# Designing a minibinder for the WYL domain-containing protein of Undibacterium sp. KW1

Target sequence: MFNEEEGFAISIALTAARQLKLLDVAPSIESAQSKLQRILPDQLRQRLRAADTAIELNLQPATMPADKEVLAKISHAVAHKQSINLQYRSVSDMVSERKLDAYGLAFHATHWYVVGFCHLRQDIRSFRLDRVMRAELLSQQFTSPPDFSVISYLRSAVASIPRAYSVELLLKTDMQYARRYLSDAIAVLEQTTGGVLLYNQSEDLSWFARQLAALPFDFEVRKPAQLQDELRKVAERLLKNCS

Starting binder: MRELMREFGITDEMFIDSLADALTRRFRRSPPEAYEDDADEILNLFNVDDGGLHDRLVELMRQ

Structure prediction before any mutation:
């Protein structure tokens, strides 16, 4: 039997999962929400309906929901350290099969990824889950490297492109206020004694400068110098448009 | 990505050359038979769904 706090938490989690389009099972999510509402006391059910209308989640949804069966099999393989056979379709439409020792799953930049040791290439590789046609569990087990971070692996690949800029700002505000305007999808925020540090890898400093111009608090650009130039261009254009 | 390239006058060739350099640094000892997977992985991370660019990138990596 769920208490009031547990029922509320489950309802919010189901709403977030639907909005993020994490799985190709939206009708099942809706069915679960309906079943949850039927077993809850009337008072809790009314509070959940009020919360649904009062709470707005601004989440960036997946570009493609993950296949339920593929995600379930890969999640199982990661948890039990079982090798899998992947049937995978590349960006050039080439289908291949490879054995993968999956180290983890991550949702990154609106796509699901699995990262692990690919036996075909004898190296760690990442695969986008919407391109996995089939995943089959194998009887073989493996040992994963300690402290492997799937998110760090994915970020390091993006950071290796020469045109990606490392952005570092000191935001002259507190963490709570900064988070109201800057989601985790846009930037990594770190509290310090002098303010909030912002880190971001940007491919388009002009676009990023326009986002910064909308912030209601002061900031100091630490890196890169090119971002200062882009901010100056935005300011000059805005002043030119004023009488 | 493609809209940003047009806005800044970046040609496909310039973009592909940059990706080839980044792939060489990321997969510095990758054997030639892995180049297709190397290109697929990086293009996926940049949301580039273009098989022609993939093939062009692999061709450049083989030079």

All structures and binding outcomes here come from computation rather than experiment.

## The arginine patch and polar rim

Step 1. How do M14E and A34E affect the affinity of the starting binder, the first parent? Its Met14 makes no lasting contact, and Ala34 grazes target Arg121 and Arg125.

Prediction: There is no discernible effect, so the parent stays. Binder Glu34 rests against target Arg121 and forms a salt bridge with Arg125, while Glu14 remains free. Another acid may add little where binder acids already engage these arginines.

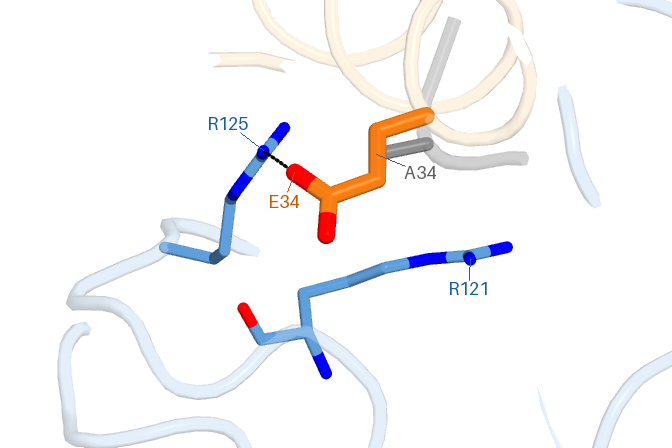
A34E beside target Arg121 and Arg125, with the old side chain gray, the new one orange and target residues blue. Here and below, any dashes link polar atoms that lie close in one sampled model; the text follows the consensus of the predictions, so the two can differ.

Step 2. Do D38S and D49L favour or disfavour binding? Binder Asp38 and Asp49 form salt bridges with target Arg125 and Arg131, respectively.

Prediction: They strongly disfavour it. The binder cannot be placed reliably, plausibly because neither replacement supplies a negative charge.

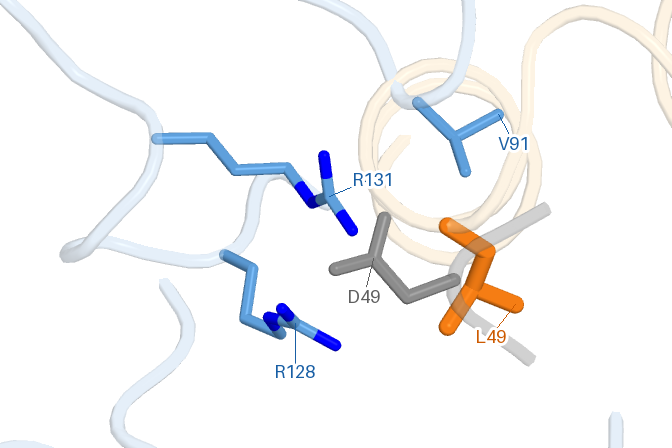
D49L, overlaid on the parent's pose, near target Val91, Arg128 and Arg131.

Step 3. Is A34N with I42Q an improvement or a regression? Binder Ala34 skims target Arg121 and Arg125, and Ile42 lies against target Ile161.

Prediction: A large regression. No dependable pose emerges. Polar glutamine may spoil a hydrophobic contact, though either mutation could be responsible.

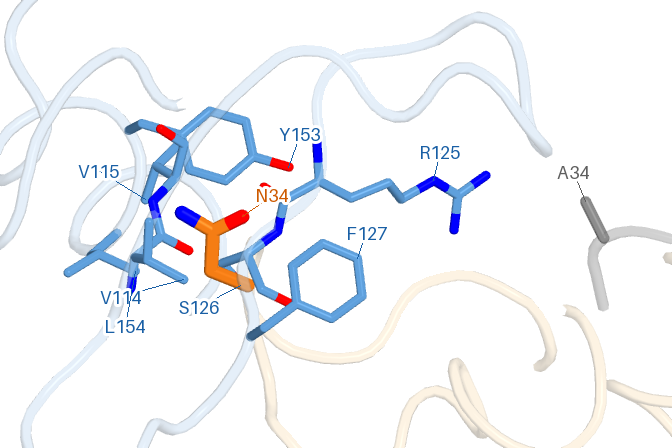
A34N, overlaid on the parent's pose, with target residues including Arg125, Ser126 and Tyr153.

Step 4. What does N47L do to affinity? Asn47, in a binder loop, hydrogen-bonds to target His111.

Prediction: Affinity decreases. The binding mode becomes uncertain, perhaps because leucine's side chain cannot make that hydrogen bond.

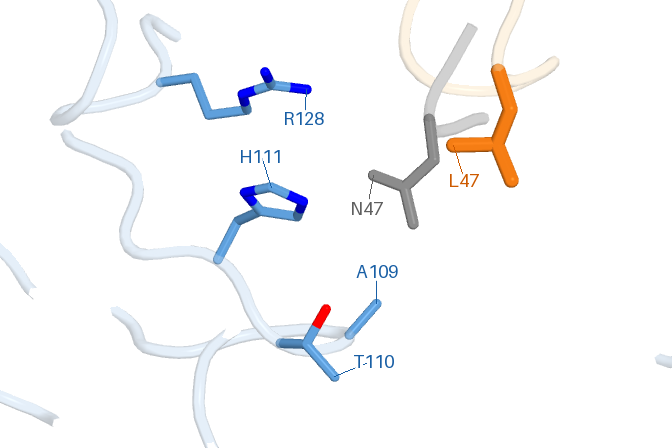
N47L, overlaid on the parent's pose, near target His111 and Arg128.

## The periphery and hydrophobic loop

Step 5. Does F8L help or hinder binding? Phe8, in binder helix 1, only brushes target Asp204.

Prediction: It does neither, and the parent stays. Binder Leu8 has no persistent contact, suggesting that the ring contributes little.

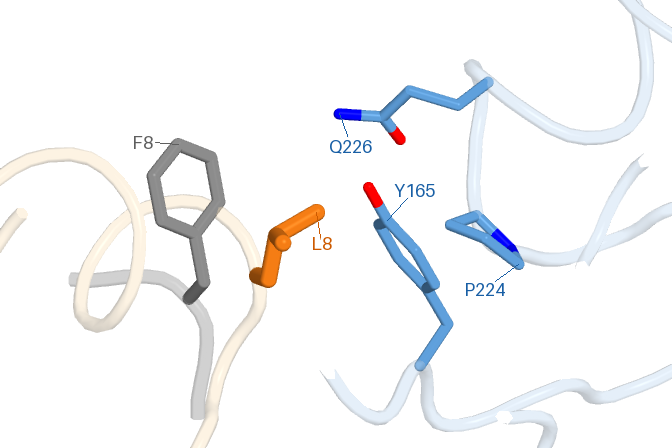
F8L, with the parent overlaid on the new pose, near target Tyr165, Pro224 and Gln226.

Step 6. Is F46Y better or worse than the parent? Phe46, in binder helix 3, nestles against target loop residues Val158 and Ile161.

Prediction: It performs on par and is not kept. The pose shifts, and binder Tyr46 retains only the contact with target Ile161. The site apparently accommodates the hydroxyl without benefiting.

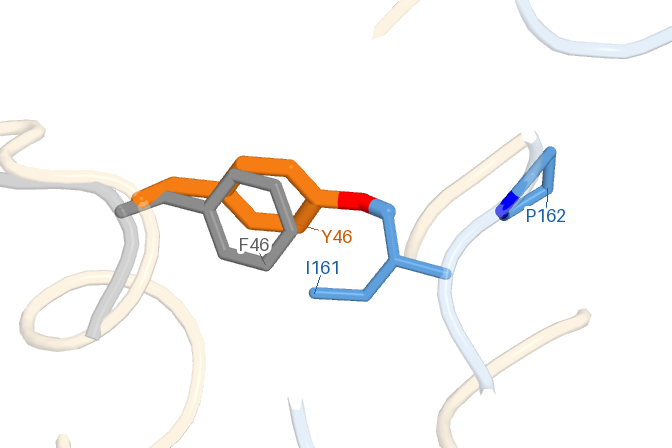
F46Y, with the parent overlaid on the new pose, near target Ile161 and Pro162.

Step 7. How does D55T affect affinity? Asp55, in binder helix 4, lightly touches target Ser92.

Prediction: There is no clear change, so the parent stays. Threonine loses a contact that seems dispensable in this pose.

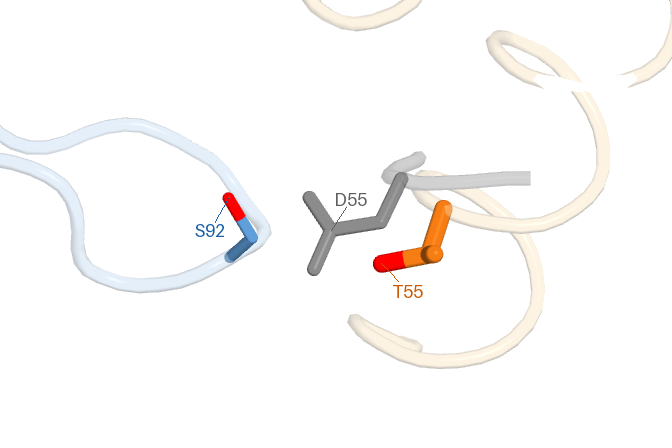
D55T near target Ser92.

## Around the target's arginines

Step 8. Does D38N favour or disfavour binding? Asp38, in binder helix 3, pairs with target Arg125.

Prediction: It disfavours binding. The variant has no trustworthy pose. Asparagine is about the size of aspartate but neutral, which points to charge as the useful feature.

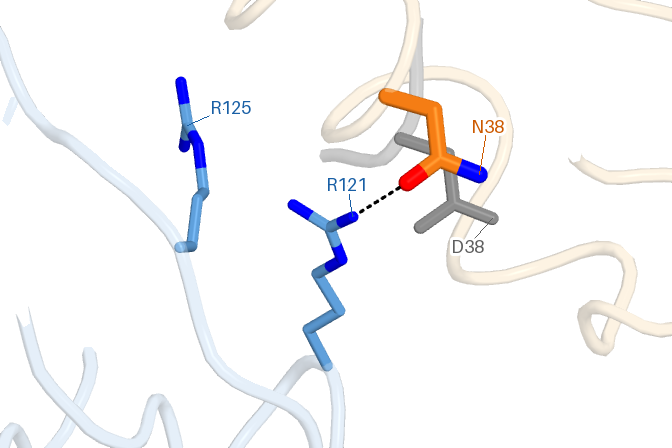
D38N beside target Arg121 and Arg125.

Step 9. Is A34P an improvement or a regression? Ala34, early in binder helix 3, just reaches target Arg121 and Arg125.

Prediction: A regression. The binder's placement is unresolved. Proline restricts the backbone and may disturb how this helix begins.

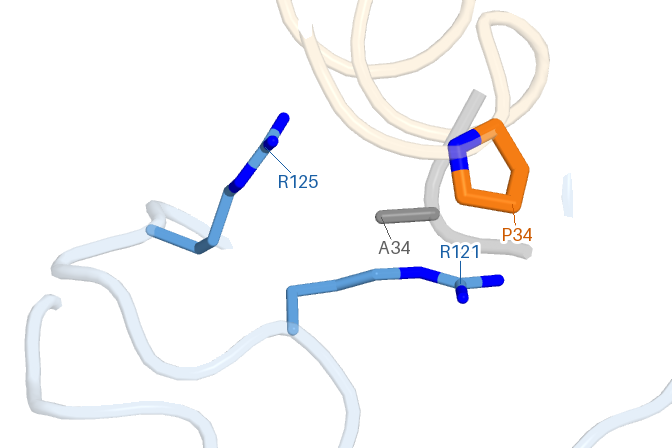
A34P beside target Arg121 and Arg125.

Step 10. What do F27L and V48L do to affinity? Binder Phe27, in helix 2, has no stable target contact, and loop residue Val48 grazes target Val91.

Prediction: Affinity decreases. No reliable pose is found, and these sparse contacts do not explain the loss.

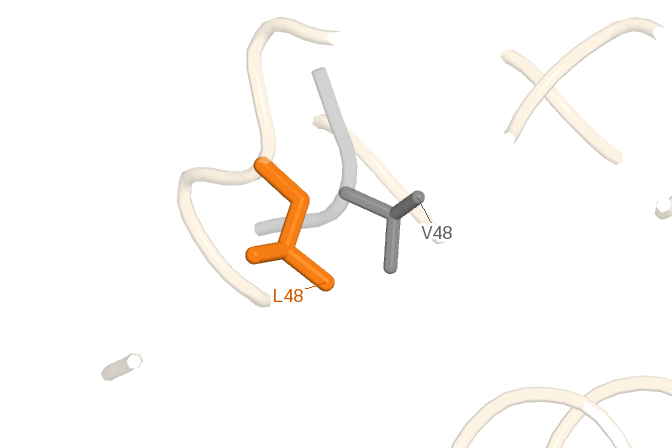
V48L, with no target residue close enough to draw.

Step 11. Does N47D help or hinder binding? Binder Asn47 shares a hydrogen bond with target His111.

Prediction: It does neither, leaving the starting design as parent. Binder Asp47 keeps the bond, leans on target His111 and adds a salt bridge to Arg128. Alongside N47L, this suggests that hydrogen bonding matters more here than charge.

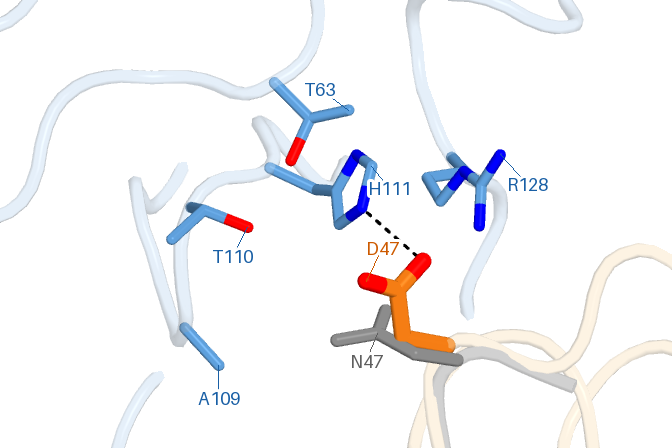
N47D near target Thr110, His111 and Arg128.

## The hydrophobic loop and its neighbours

Step 12. Is A34Y with F46T better or worse than the parent? Binder Ala34 brushes target Arg121 and Arg125, while Phe46 sits against target Val158 and Ile161.

Prediction: It is much better and becomes the parent. Binder Tyr34 lies against target Arg121, and Thr46 only skims Ile161. The pose shifts: binder Asp37 moves its salt bridge from target Arg121 to Arg125, binder Asp38 does the reverse, and binder Ser30 hydrogen-bonds to Arg121. This reseating may explain the gain, but neither mutation can be credited alone.

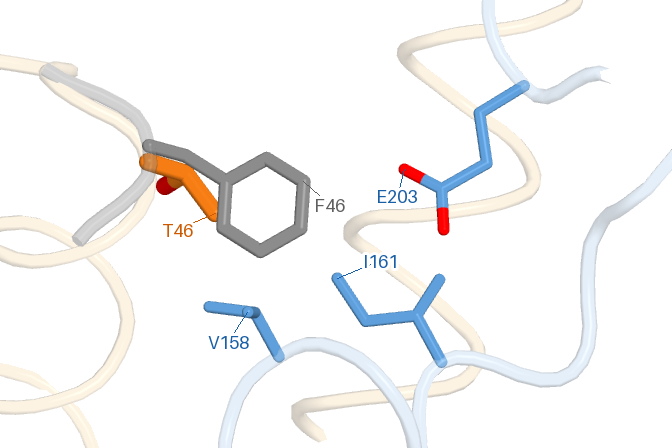
F46T near target Val158, Ile161 and Glu203.

Step 13. How does M14R affect affinity? Met14, in binder helix 2, has no regular partner on the target.

Prediction: Affinity increases, and this variant becomes the parent. Binder Arg14 reaches target Pro162. Its long side chain probably offers packing that the shorter glutamate in step 1 lacks.

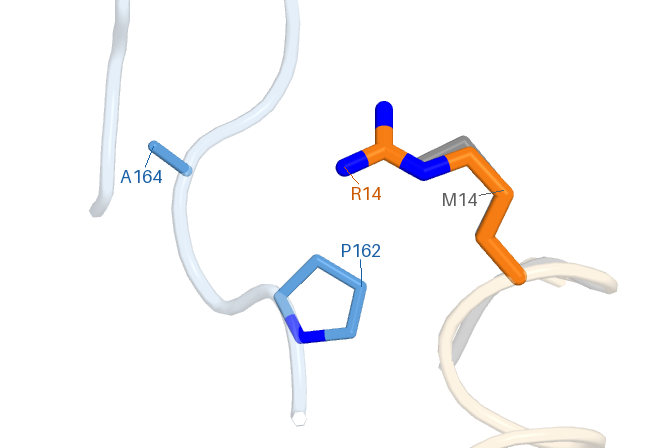
M14R, with the previous binder overlaid on the new pose, near target Pro162 and Ala164.

## The central strands and their flanks

Step 14. Do E41Q and D55Y favour or disfavour binding? Binder Glu41 lies against target Arg125 and Ser126, hydrogen-bonding to Ser126 and Tyr153. Binder Asp55 now hydrogen-bonds to target Ser92.

Prediction: They strongly disfavour it. Binder Gln41 keeps bonds to target Tyr153 and the Ser126 backbone and adds one to Arg125, but loses the Ser126 side chain. Binder Tyr55 disengages, and the shifted pose brings binder Arg26 near target Arg125. Lost bonds and charge repulsion may both contribute.

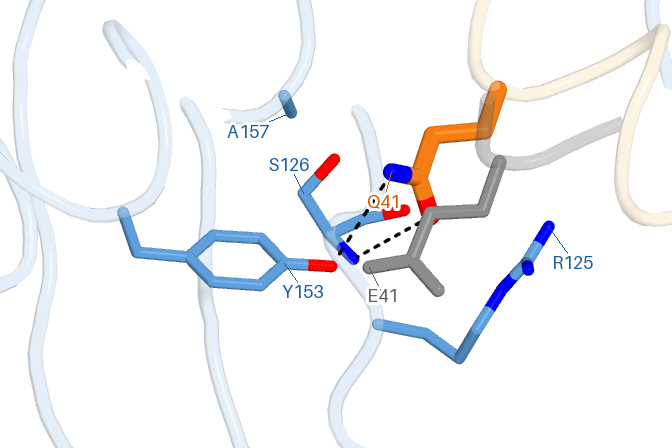
E41Q among target Arg125, Ser126 and Tyr153.

Step 15. Is D12E with D50E an improvement or a regression? Both lie in binder loops, Asp12 without steady contact and Asp50 grazing target Val91.

Prediction: A large regression. Neither glutamate gains a partner. Contacts change elsewhere, including loss of the bond from binder Gly51 to target Ser92, but they do not clearly explain such a drop.

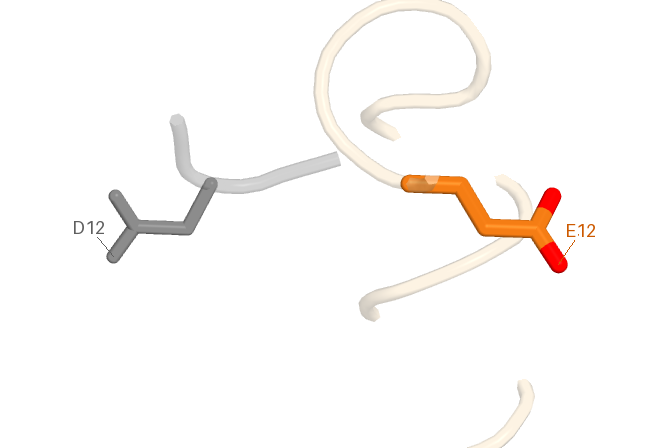
D12E, with the parent overlaid on the new pose and no target residue close enough to draw.

Step 16. What do D38E and I42F do to affinity? Binder Asp38 pairs with target Arg121, and Ile42 rests on target Val158.

Prediction: Affinity falls sharply. Binder Glu38 keeps the salt bridge, but Phe42 meets target Ile161 instead, and binder Leu45 loses contact with target Tyr113. The ring may displace its neighbours, although the longer acid could also be responsible.

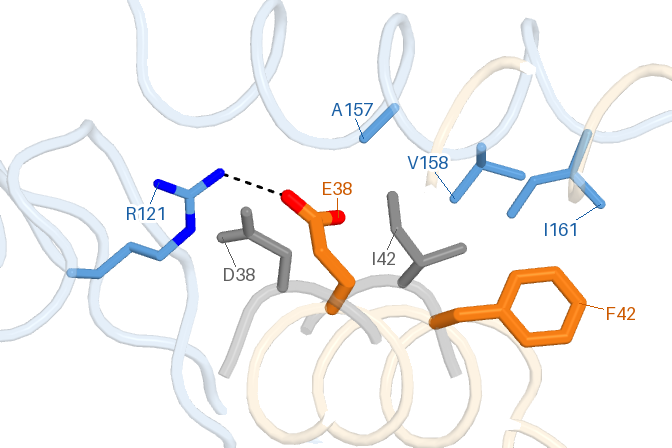
I42F and D38E near target Arg121, Val158 and Ile161.

Step 17. Does R29Y help or hinder binding? Arg29, in binder helix 2, forms a salt bridge with target Asp123.

Prediction: It does neither, so the parent stays. Binder Tyr29 makes no lasting contact, implying that this salt bridge adds little.

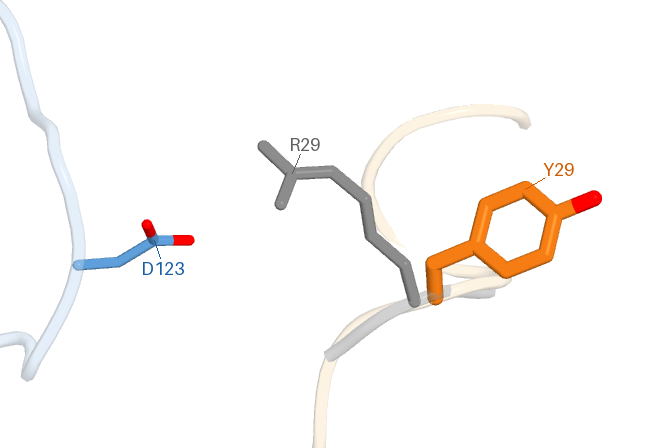
R29Y near target Asp123.

Step 18. Is D38E with L45F better or worse than the parent? Binder Asp38 pairs with target Arg121, and Leu45 sits against target Tyr113 and Val158.

Prediction: It is worse. The salt bridge survives, and binder Phe45 additionally reaches target Ser126, Leu154, Ala157 and, through its backbone, Arg163. However, binder Gly51 and His54 lose their hydrogen bonds to target Ser92. Extra bulk may cost contacts elsewhere, though D38E, shared with step 16, remains a suspect.

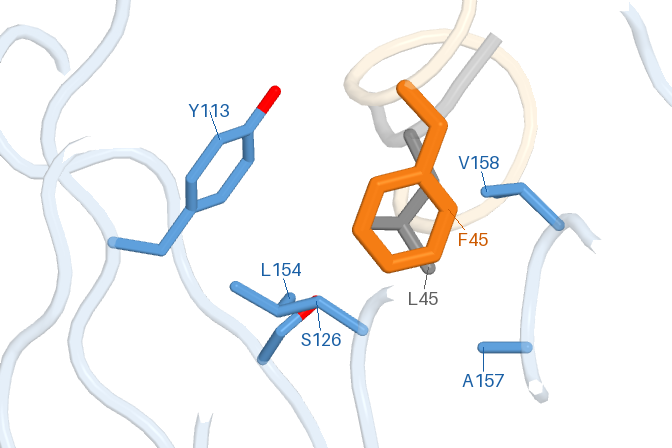
L45F among target Tyr113, Ser126, Leu154, Ala157 and Val158.

## The whole interface

The best design carries M14R, A34Y and F46T and is predicted to bind far better than the start.

Final binder: MRELMREFGITDERFIDSLADALTRRFRRSPPEYYEDDADEILNLTNVDDGGLHDRLVELMRQ

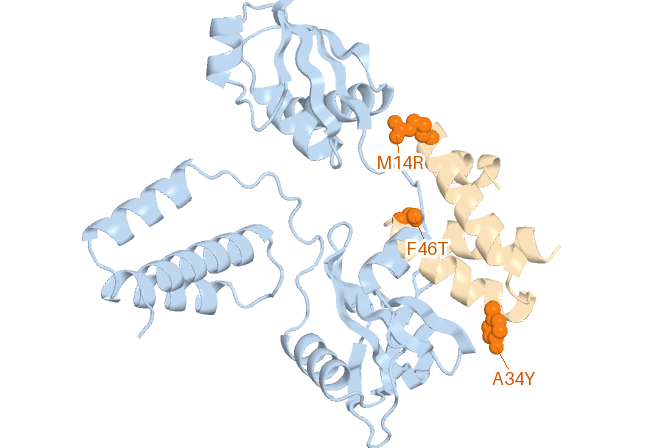
The final complex, with the target pale blue, the binder pale orange and the mutated side chains as orange spheres.

The predictions favour an acidic helix 3 facing the target's arginines. Binder Asp37, Asp38 and Asp40 engage the target's Arg98, Arg121 and Arg125 cluster, while binder Asp49 pairs with target Arg128 and Arg131. The evidence for charge is clearest at position 38. Binder Glu41 and Asn44 supply central hydrogen bonds, and position 47 appears to prefer a polar side chain.

On the target's hydrophobic surface, the favoured side chains are moderate in size: binder Ile42, Leu45 and Thr46 together cover target Tyr113, Val158 and Ile161. Thr46 is supported only in combination with binder Tyr34, which meets target Arg121. Binder Arg14 extends the interface to target Pro162.

The predictions argue against neutralising binder Asp38, or placing proline at 34 or leucine at 47. Paired mutations also suggest caution with phenylalanine at 42 or 45, glutamine at 41 or 42, and lengthening aspartates to glutamates. An added contact does not by itself improve predicted binding, so each must be weighed against what moves elsewhere.